The binder covered a largely helical surface of a Sel1 repeat-containing protein from Morganellaceae, where aromatic and leucine side chains lay between flanking loops and a polar rim. All structures and binding effects described here were computed, not measured, and may be mistaken.

Target sequence: MNIFIIKNNRIAFISLFLFLFQPIPSYSESPNKCFAGTKSFTVCESLAKQGDDEALLTLGYLYEAGLGVEKNTVAAEKIYQNLADKNNKEGFNLLARLKATQGKKEEAIRLYQKAIDLGSSAALYNLGIL

Starting minibinder, 76 residues: PSEEIKFLAAEVRFKVLRLGNSEKDLRELKELTERFKKLVEESDDVDEDDLKLIEVGEEIVEEMEEYHKKQKKKKQ

Backbone model:
Amino acid sequence: MNIFIIKNNRIAFISLFLFLFQPIPSYSESPNKCFAGTKSFTVCESLAKQGDDEALLTLGYLYEAGLGVEKNTVAAEKIYQNLADKNNKEGFNLLARLKATQGKKEEAIRLYQKAIDLGSSAALYNLGIL
Amino acid sequence: PSEEIKFLAAEVRFKVLRLGNSEKDLRELKELTERFKKLVEESDDVDEDDLKLIEVGEEIVEEMEEYHKKQKKKKQ
């Protein structure tokens, strides 16, 4: 066995390990990789299937707005509820906003408060303008 | 509005709905708002809702810039 090959495998392993230590959310210069113009729904759906909760949240918003997919607020609500059930603060935030647009103000306030308790500054601002 | 305008408007709205107060959030909203404004200005089909969204984005950017300016003074 070539000793050079053994050394390269250890170097490659260390480089891969250091790469995996870097947090993914702050690495990209692009604001949201899901937003890819007219391909946004397809890109978001693919990323969500890979377990990207940011993509899943964005997919819910595309359903709510009817962008690249037929508008479906029921699908959006199910997605936001799924994320909220996992204590995702943005799931509570967007679910609250959806309830507010439906005139369910008291429910929206409770959901915003939950997002605030989880550390959402966006939910605090959104509650203030409600 | 074109499909490109619709998607960029949605991206701006989504950023606003989830906006934090970090310098990264400021940079991202400012960039998105500037791109959206340019695209709307180049369009012959101007939607009043798009003009309002530009105004909202610019107002929030101004507020965030003032917030971060004050934070730097507090650290001095």

Binder helix 1 supplied most of the initial interface. Its F7, A10 and E11 met the target loops bearing F35 and L67, its F14 and L17 lay against target Y61 and L94, and its R18 paired with target E54 and E90. From helix 2, binder E28 and L32 touched target P31. Each variant was made from, and compared with, the best design so far, termed the parent sequence.

The A10S, L17A variant was predicted to lose much of its affinity. Serine kept the contact with target L67, but A17 only grazed the site where leucine had rested on target Y61, L94 and R97 and formed backbone hydrogen bonds to N93 and N126. Lost hydrophobic burial at position 17 was the likelier cause.

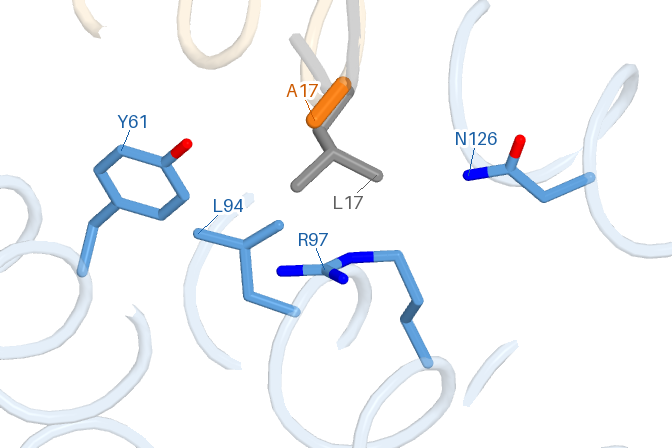
L17A near target Y61, L94, R97 and N126, with the old side chain gray, the new one orange and target residues blue. Here and below, any dashes link polar atoms that lie close in one sampled model; a bond that most other predictions lack is treated as absent in the text.

F14L with E31I gave a predicted gain in affinity and became the parent sequence. L14 retained target F35, T58, Y61 and L94 while releasing L57, and binder position 31 had no stable contact before or after. Leucine may have fitted this hydrophobic patch more easily, but the contacts did not establish which edit helped.

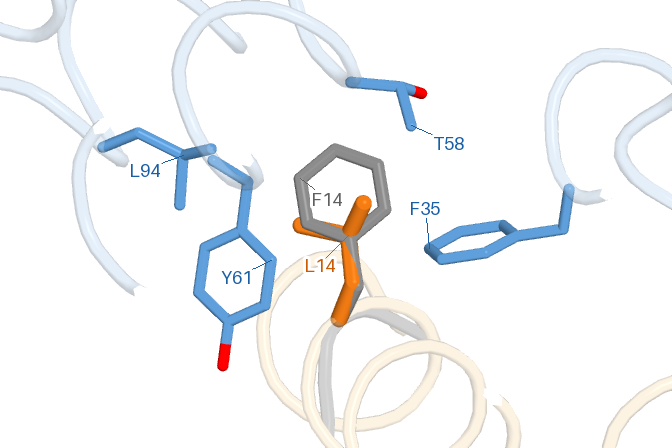
F14L among target F35, T58, Y61 and L94.

A10K with G57V appeared strongly unfavorable to modelled binding, and no reliable pose emerged. Binder A10 had been just within reach of target F35, Y61 and L67, where a long, charged lysine may not have fitted. G57V, away from the interface, could also have disturbed helix 3.

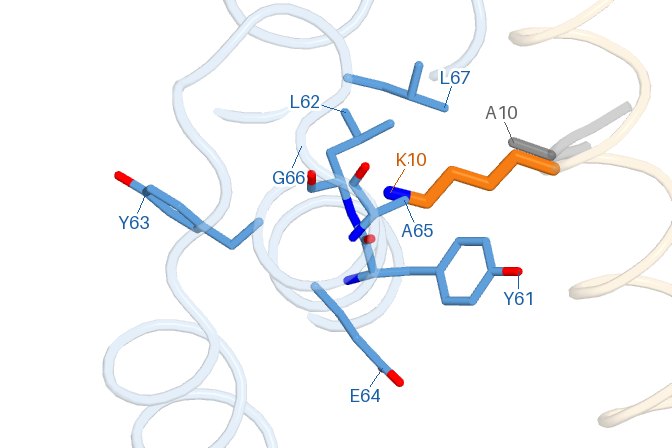
A10K, overlaid on the earlier pose, beside target residues Y61 through L67.

L19F with E23L was computed to destabilize binding severely. Binder L19 had skimmed target S121 and A122, whereas phenylalanine lay against A122 and Y125. Binder R13 also gained target Y61, and position 23 stayed out of contact. These added contacts did not explain the loss.

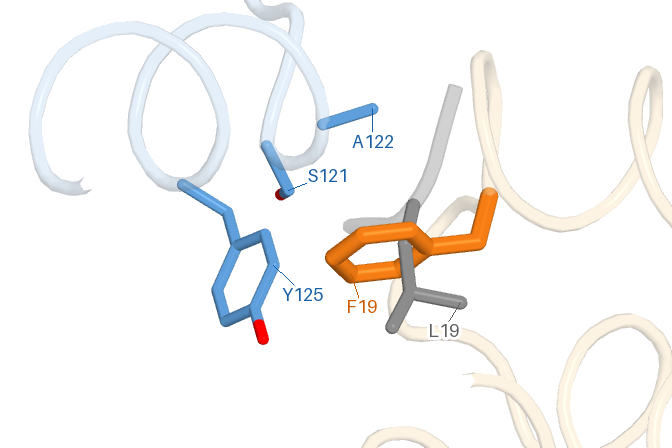
L19F beside target S121, A122 and Y125.

With E11Y, E23Y and E28S applied, binding was expected to weaken greatly. The variant could not be placed with confidence. Binder E11 had hydrogen-bonded to target S30 and leaned on F35, while binder E28 had touched target P31. A bulky ring at position 11 may have crowded that loop, though its effect was not isolated.

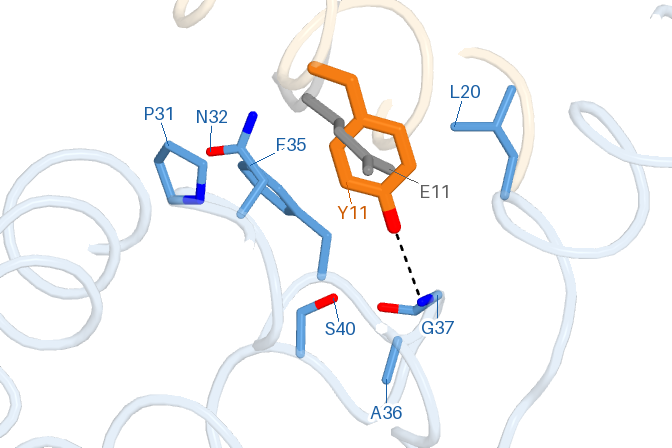
E11Y near target P31, N32, F35 and G37.

The K6W, F7P, E65S variant was predicted to bind far more weakly, and its pose was uncertain. Binder K6 had contacted target L67, and binder F7 had spanned target G37, T38, S40 and L67. Proline removed that aromatic surface and, lacking an amide hydrogen, plausibly disrupted helix 1.

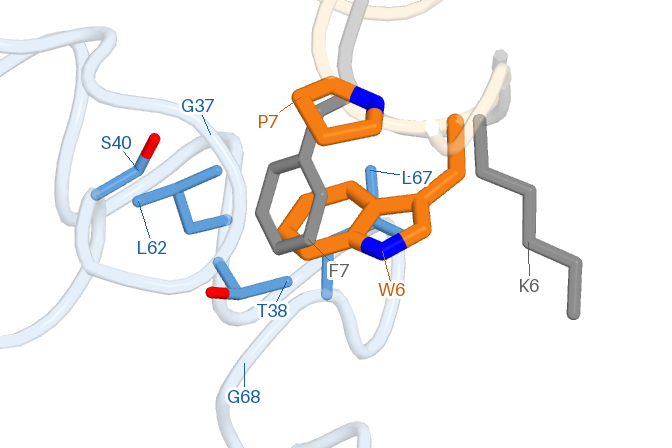
F7P and K6W, overlaid on the earlier pose, near target G37, T38, S40 and L67.

F7Y with R18T raised predicted affinity, and both edits were carried forward. Tyrosine preserved the ring's contacts, while threonine gave up salt bridges to target E54 and E90 and settled against E90 and L94. New hydrogen bonds joined the binder's L19 backbone to target S121, and binder R35 to the target's E29 backbone. Exposed salt bridges often contribute little after desolvation, which may explain why these were dispensable.

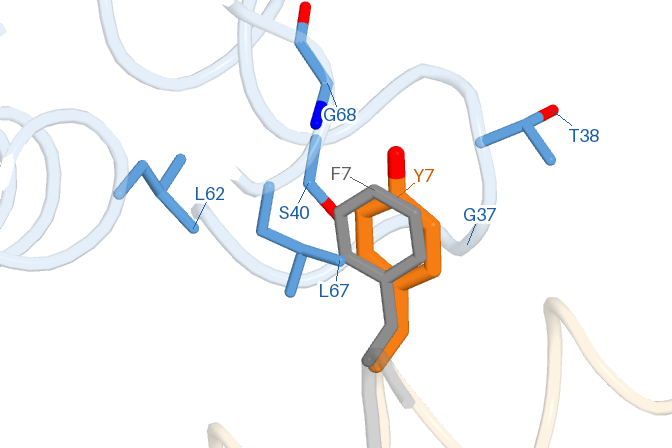
F7Y near target G37, T38, S40, L62, L67 and G68.

Together, Y7S, T18I and R35K seemed unfavorable to computed binding. S7 kept only target G37, losing T38, S40 and L67. I18 added target L57, and K35 hydrogen-bonded to the backbone of target Y27 instead of E29. Removal of the ring was a plausible cause, since serine could not span both loops.

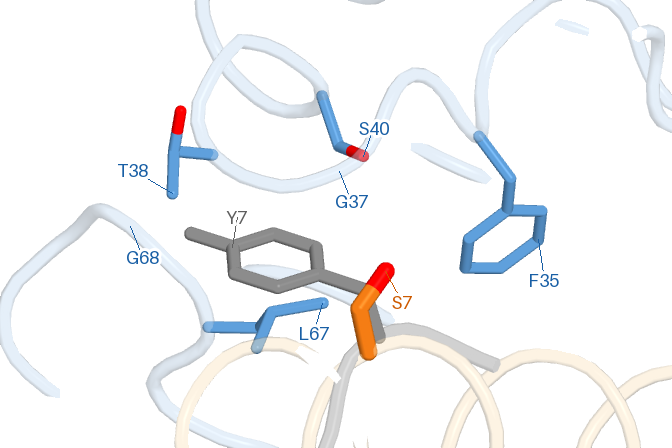
Y7S near target F35, G37, T38, S40 and L67.

E11Q with L17V was strongly destabilizing for the modelled complex, and the pose moved. Q11 retained target F35 but lost the hydrogen bond to S30. V17 kept target R97 and N93 but lost Y61 and the backbone bond to N126, suggesting that the shorter, β-branched valine lacked the necessary reach.

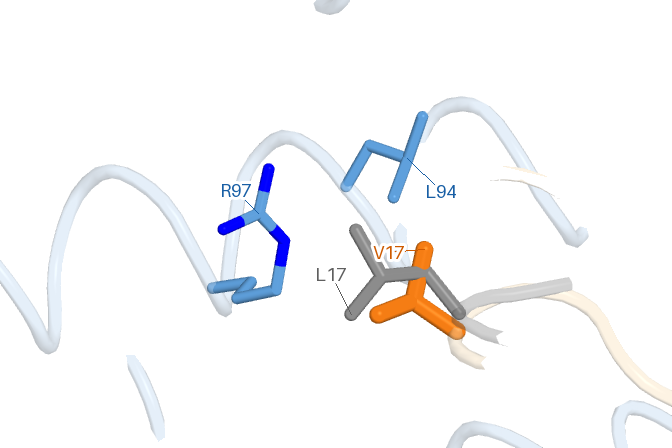
L17V beside target L94 and R97.

When T18R and R35K were introduced, predicted binding weakened. Arginine restored the salt bridges to target E54 and E90, but K35 lost the bond to the target's E29 backbone and the binder shifted. Charge pairing evidently did not guarantee a gain, although either edit could have been responsible.

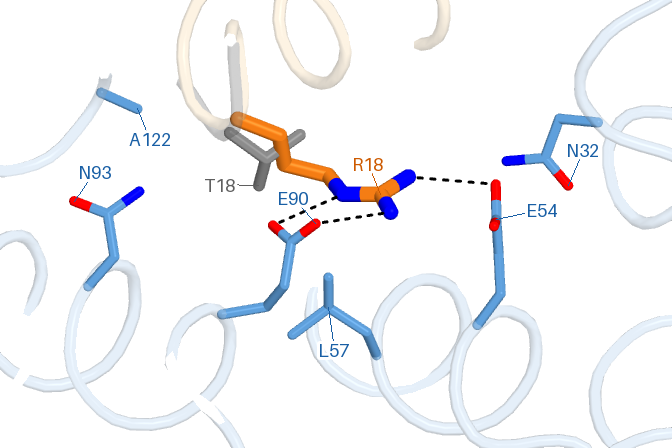
T18R near target E54, L57, E90 and N93.

The Y7R, E11R, L14Q variant was expected to lose affinity heavily and yielded no dependable pose. The edits put positive charges where the binder had met target L67 and F35, and a polar amide where leucine had covered target F35, T58 and Y61. These mostly nonpolar surfaces probably offered poor compensation for desolvating such groups.

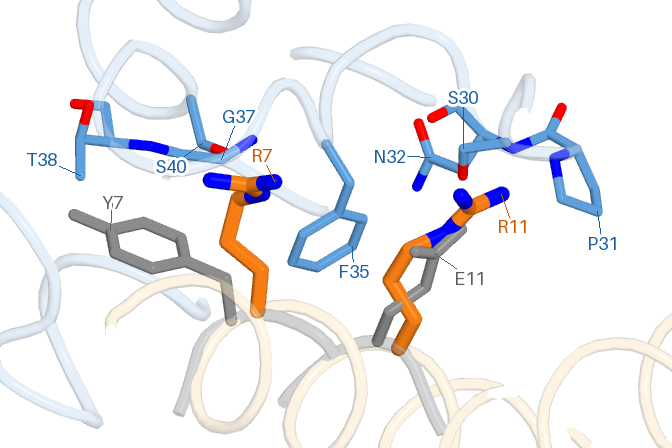
Y7R and E11R, overlaid on the earlier pose, near target S30, F35, G37 and T38.

L17I with E28Y produced a large predicted loss. I17 kept its backbone hydrogen bonds but exchanged target Y61 for L94, while Y28 remained on target P31. The binder moved, losing contacts with target S121 and E29. Like alanine and valine, isoleucine failed to hold target Y61, suggesting that leucine's shape mattered as well as its hydrophobicity.

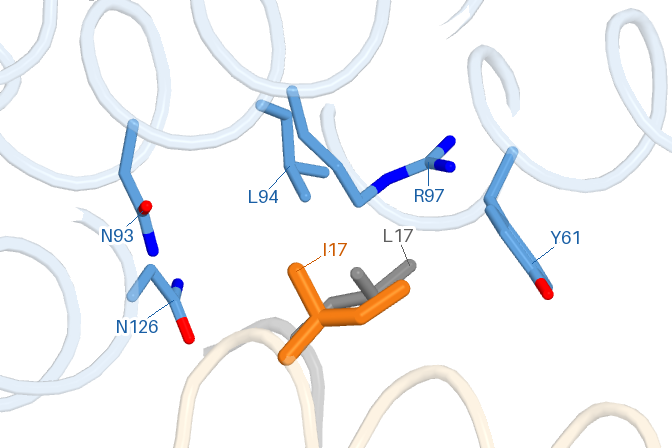
L17I among target Y61, N93, L94, R97 and N126.

E3L, E11I and G20Y together appeared highly unfavorable to predicted binding. Binder position 3 remained peripheral, I11 traded the hydrogen bond with target S30 for contact with N32, and Y20 pressed against target S121 and A122. Replacing a flexible loop glycine with a large ring may have driven the accompanying change in pose.

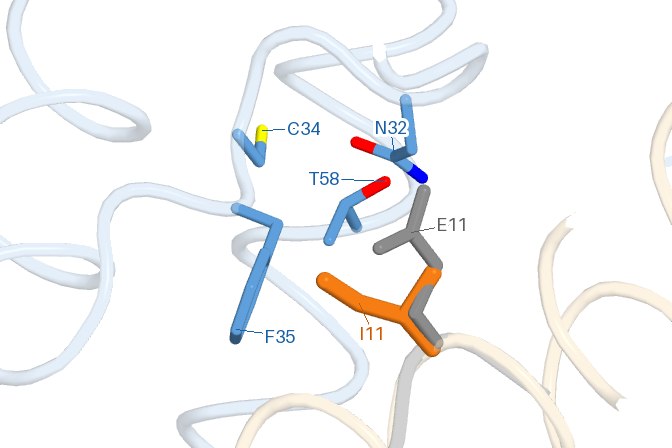
E11I near target N32, C34, F35 and T58.

The combination of E11R, L14M and E28Q was computed to be sharply destabilizing for binding. In an altered pose, methionine added target L57 and L94, but R11 lost the hydrogen bond to target S30 and Q28 left target P31. Broader packing at position 14 was apparently insufficient, and no single edit could be blamed.

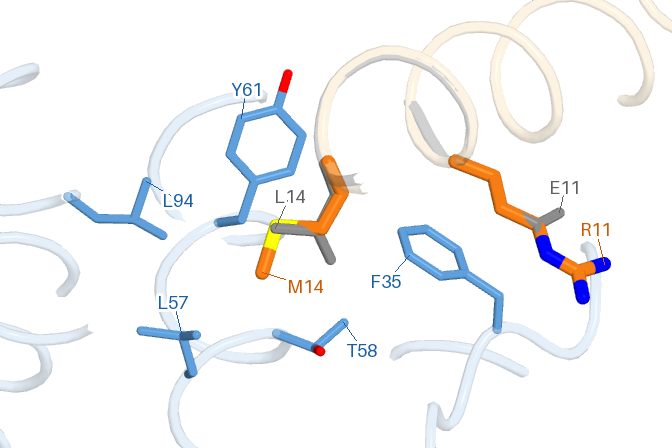
L14M and E11R near target F35, L57, T58, Y61 and L94.

With N21K, I60L and V61I applied, modelled binding strengthened, and all three entered the parent sequence. K21 rested against target S121, which asparagine had scarcely reached. The two helix 3 edits made no lasting target contact and may have adjusted the binder's own packing, so the source of the gain remained unresolved.

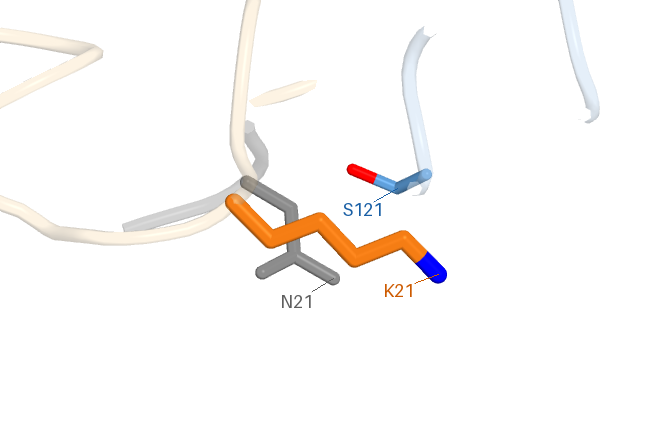
N21K beside target S121.

The R13S, L19A, L39Q variant was predicted to lose affinity. S13 made firmer contact with target Y61, whereas A19 lost the backbone hydrogen bond to target S121 and only brushed A122. Binder position 39 stayed off the interface. Removing two leucines may have loosened the binder's loop and helical packing.

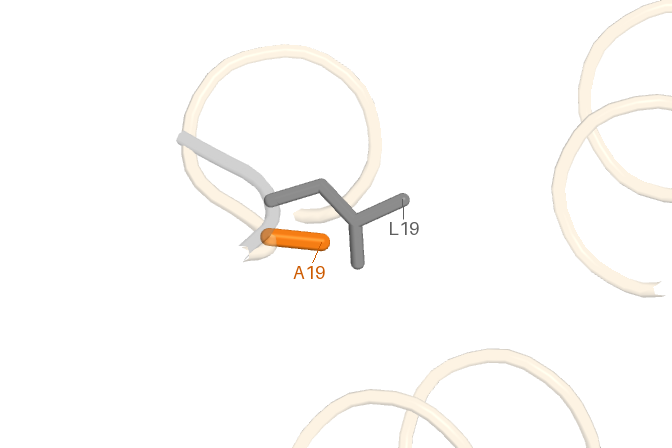
L19A, with no target residue close enough to be drawn.

Y7I with E28S lowered computed affinity. S28 still touched target P31, but I7 retained only target G37 and T38, losing S40 and L67. As with serine, this suggested that position 7 needed an aromatic ring's reach to bridge the two loops.

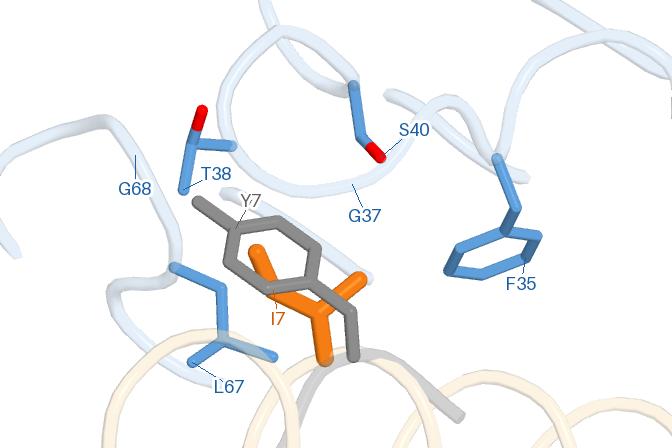
Y7I near target F35, G37, T38, S40 and L67.

E11I, F36L and D49E together seemed favorable to predicted binding and were retained. I11 lay against target N32 and F35 without glutamate's hydrogen bond to S30, and the other edited residues had no persistent target contact. Binder E4 and Y7 gained target F35 as binder L14 released it. Isoleucine plausibly suited this aromatic neighbor, but its presence in an earlier, much poorer variant indicated that the surrounding edits mattered.

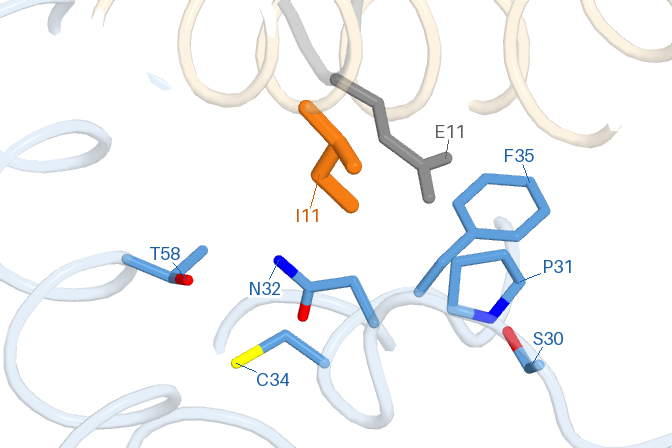
E11I beside target S30, P31, N32 and F35.

I11K with E28L was destabilizing for modelled binding. K11 still contacted target N32 and F35, but binder E4 and Y7 withdrew from that ring, and L28 moved from target P31 to Y27 and S30. Either a positive charge beside target F35 or the rearranged helix 2 contact could have explained the loss.

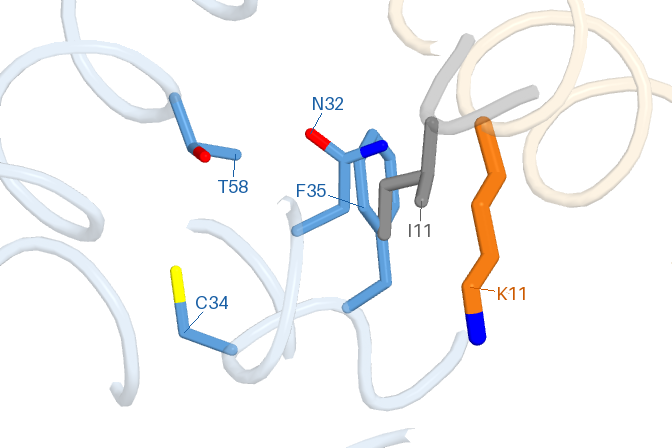
I11K near target N32, C34, F35 and T58.

The best design carried F7Y, E11I, F14L, R18T, N21K, E31I, F36L, D49E, I60L and V61I. It had a confidently modelled interface and was predicted to bind far better than the starting design.

Final sequence: PSEEIKYLAAIVRLKVLTLGKSEKDLRELKILTERLKKLVEESDDVDEEDLKLIEVGEELIEEMEEYHKKQKKKKQ

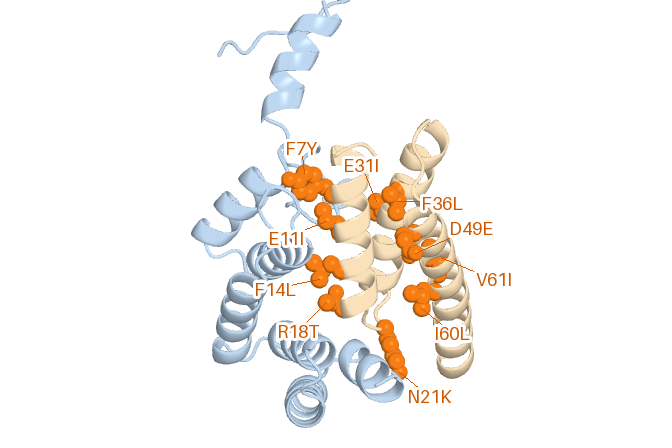
The final complex, with the target pale blue, the binder pale orange and side chains that differ from the start as orange spheres.

Overall, the predictions favored a mostly hydrophobic face on binder helix 1. Position 7 preferred an aromatic ring, with the final tyrosine contacting target F35, T38, S40, F41, L62 and L67 and hydrogen-bonding to the G68 backbone. Position 17 preferred leucine, its side chain on target Y61, L94 and R97 and its backbone bonded to N93 and N126. The favored combination also placed isoleucine at 11 against target F35, leucine at 14 against target T58, Y61 and L94, and a compact threonine at 18 against target E90 and L94. At the edges, binder K21 met target S121, and binder E28, I31 and L32 gathered around target P31.

Because edits always came in groups, these individual preferences remained inferences. The predictions disfavored variants with proline or other nonaromatic residues at binder position 7, positive charge at 10 or 11, small or β-branched residues at 17, or bulky rings at loop positions 19 and 20.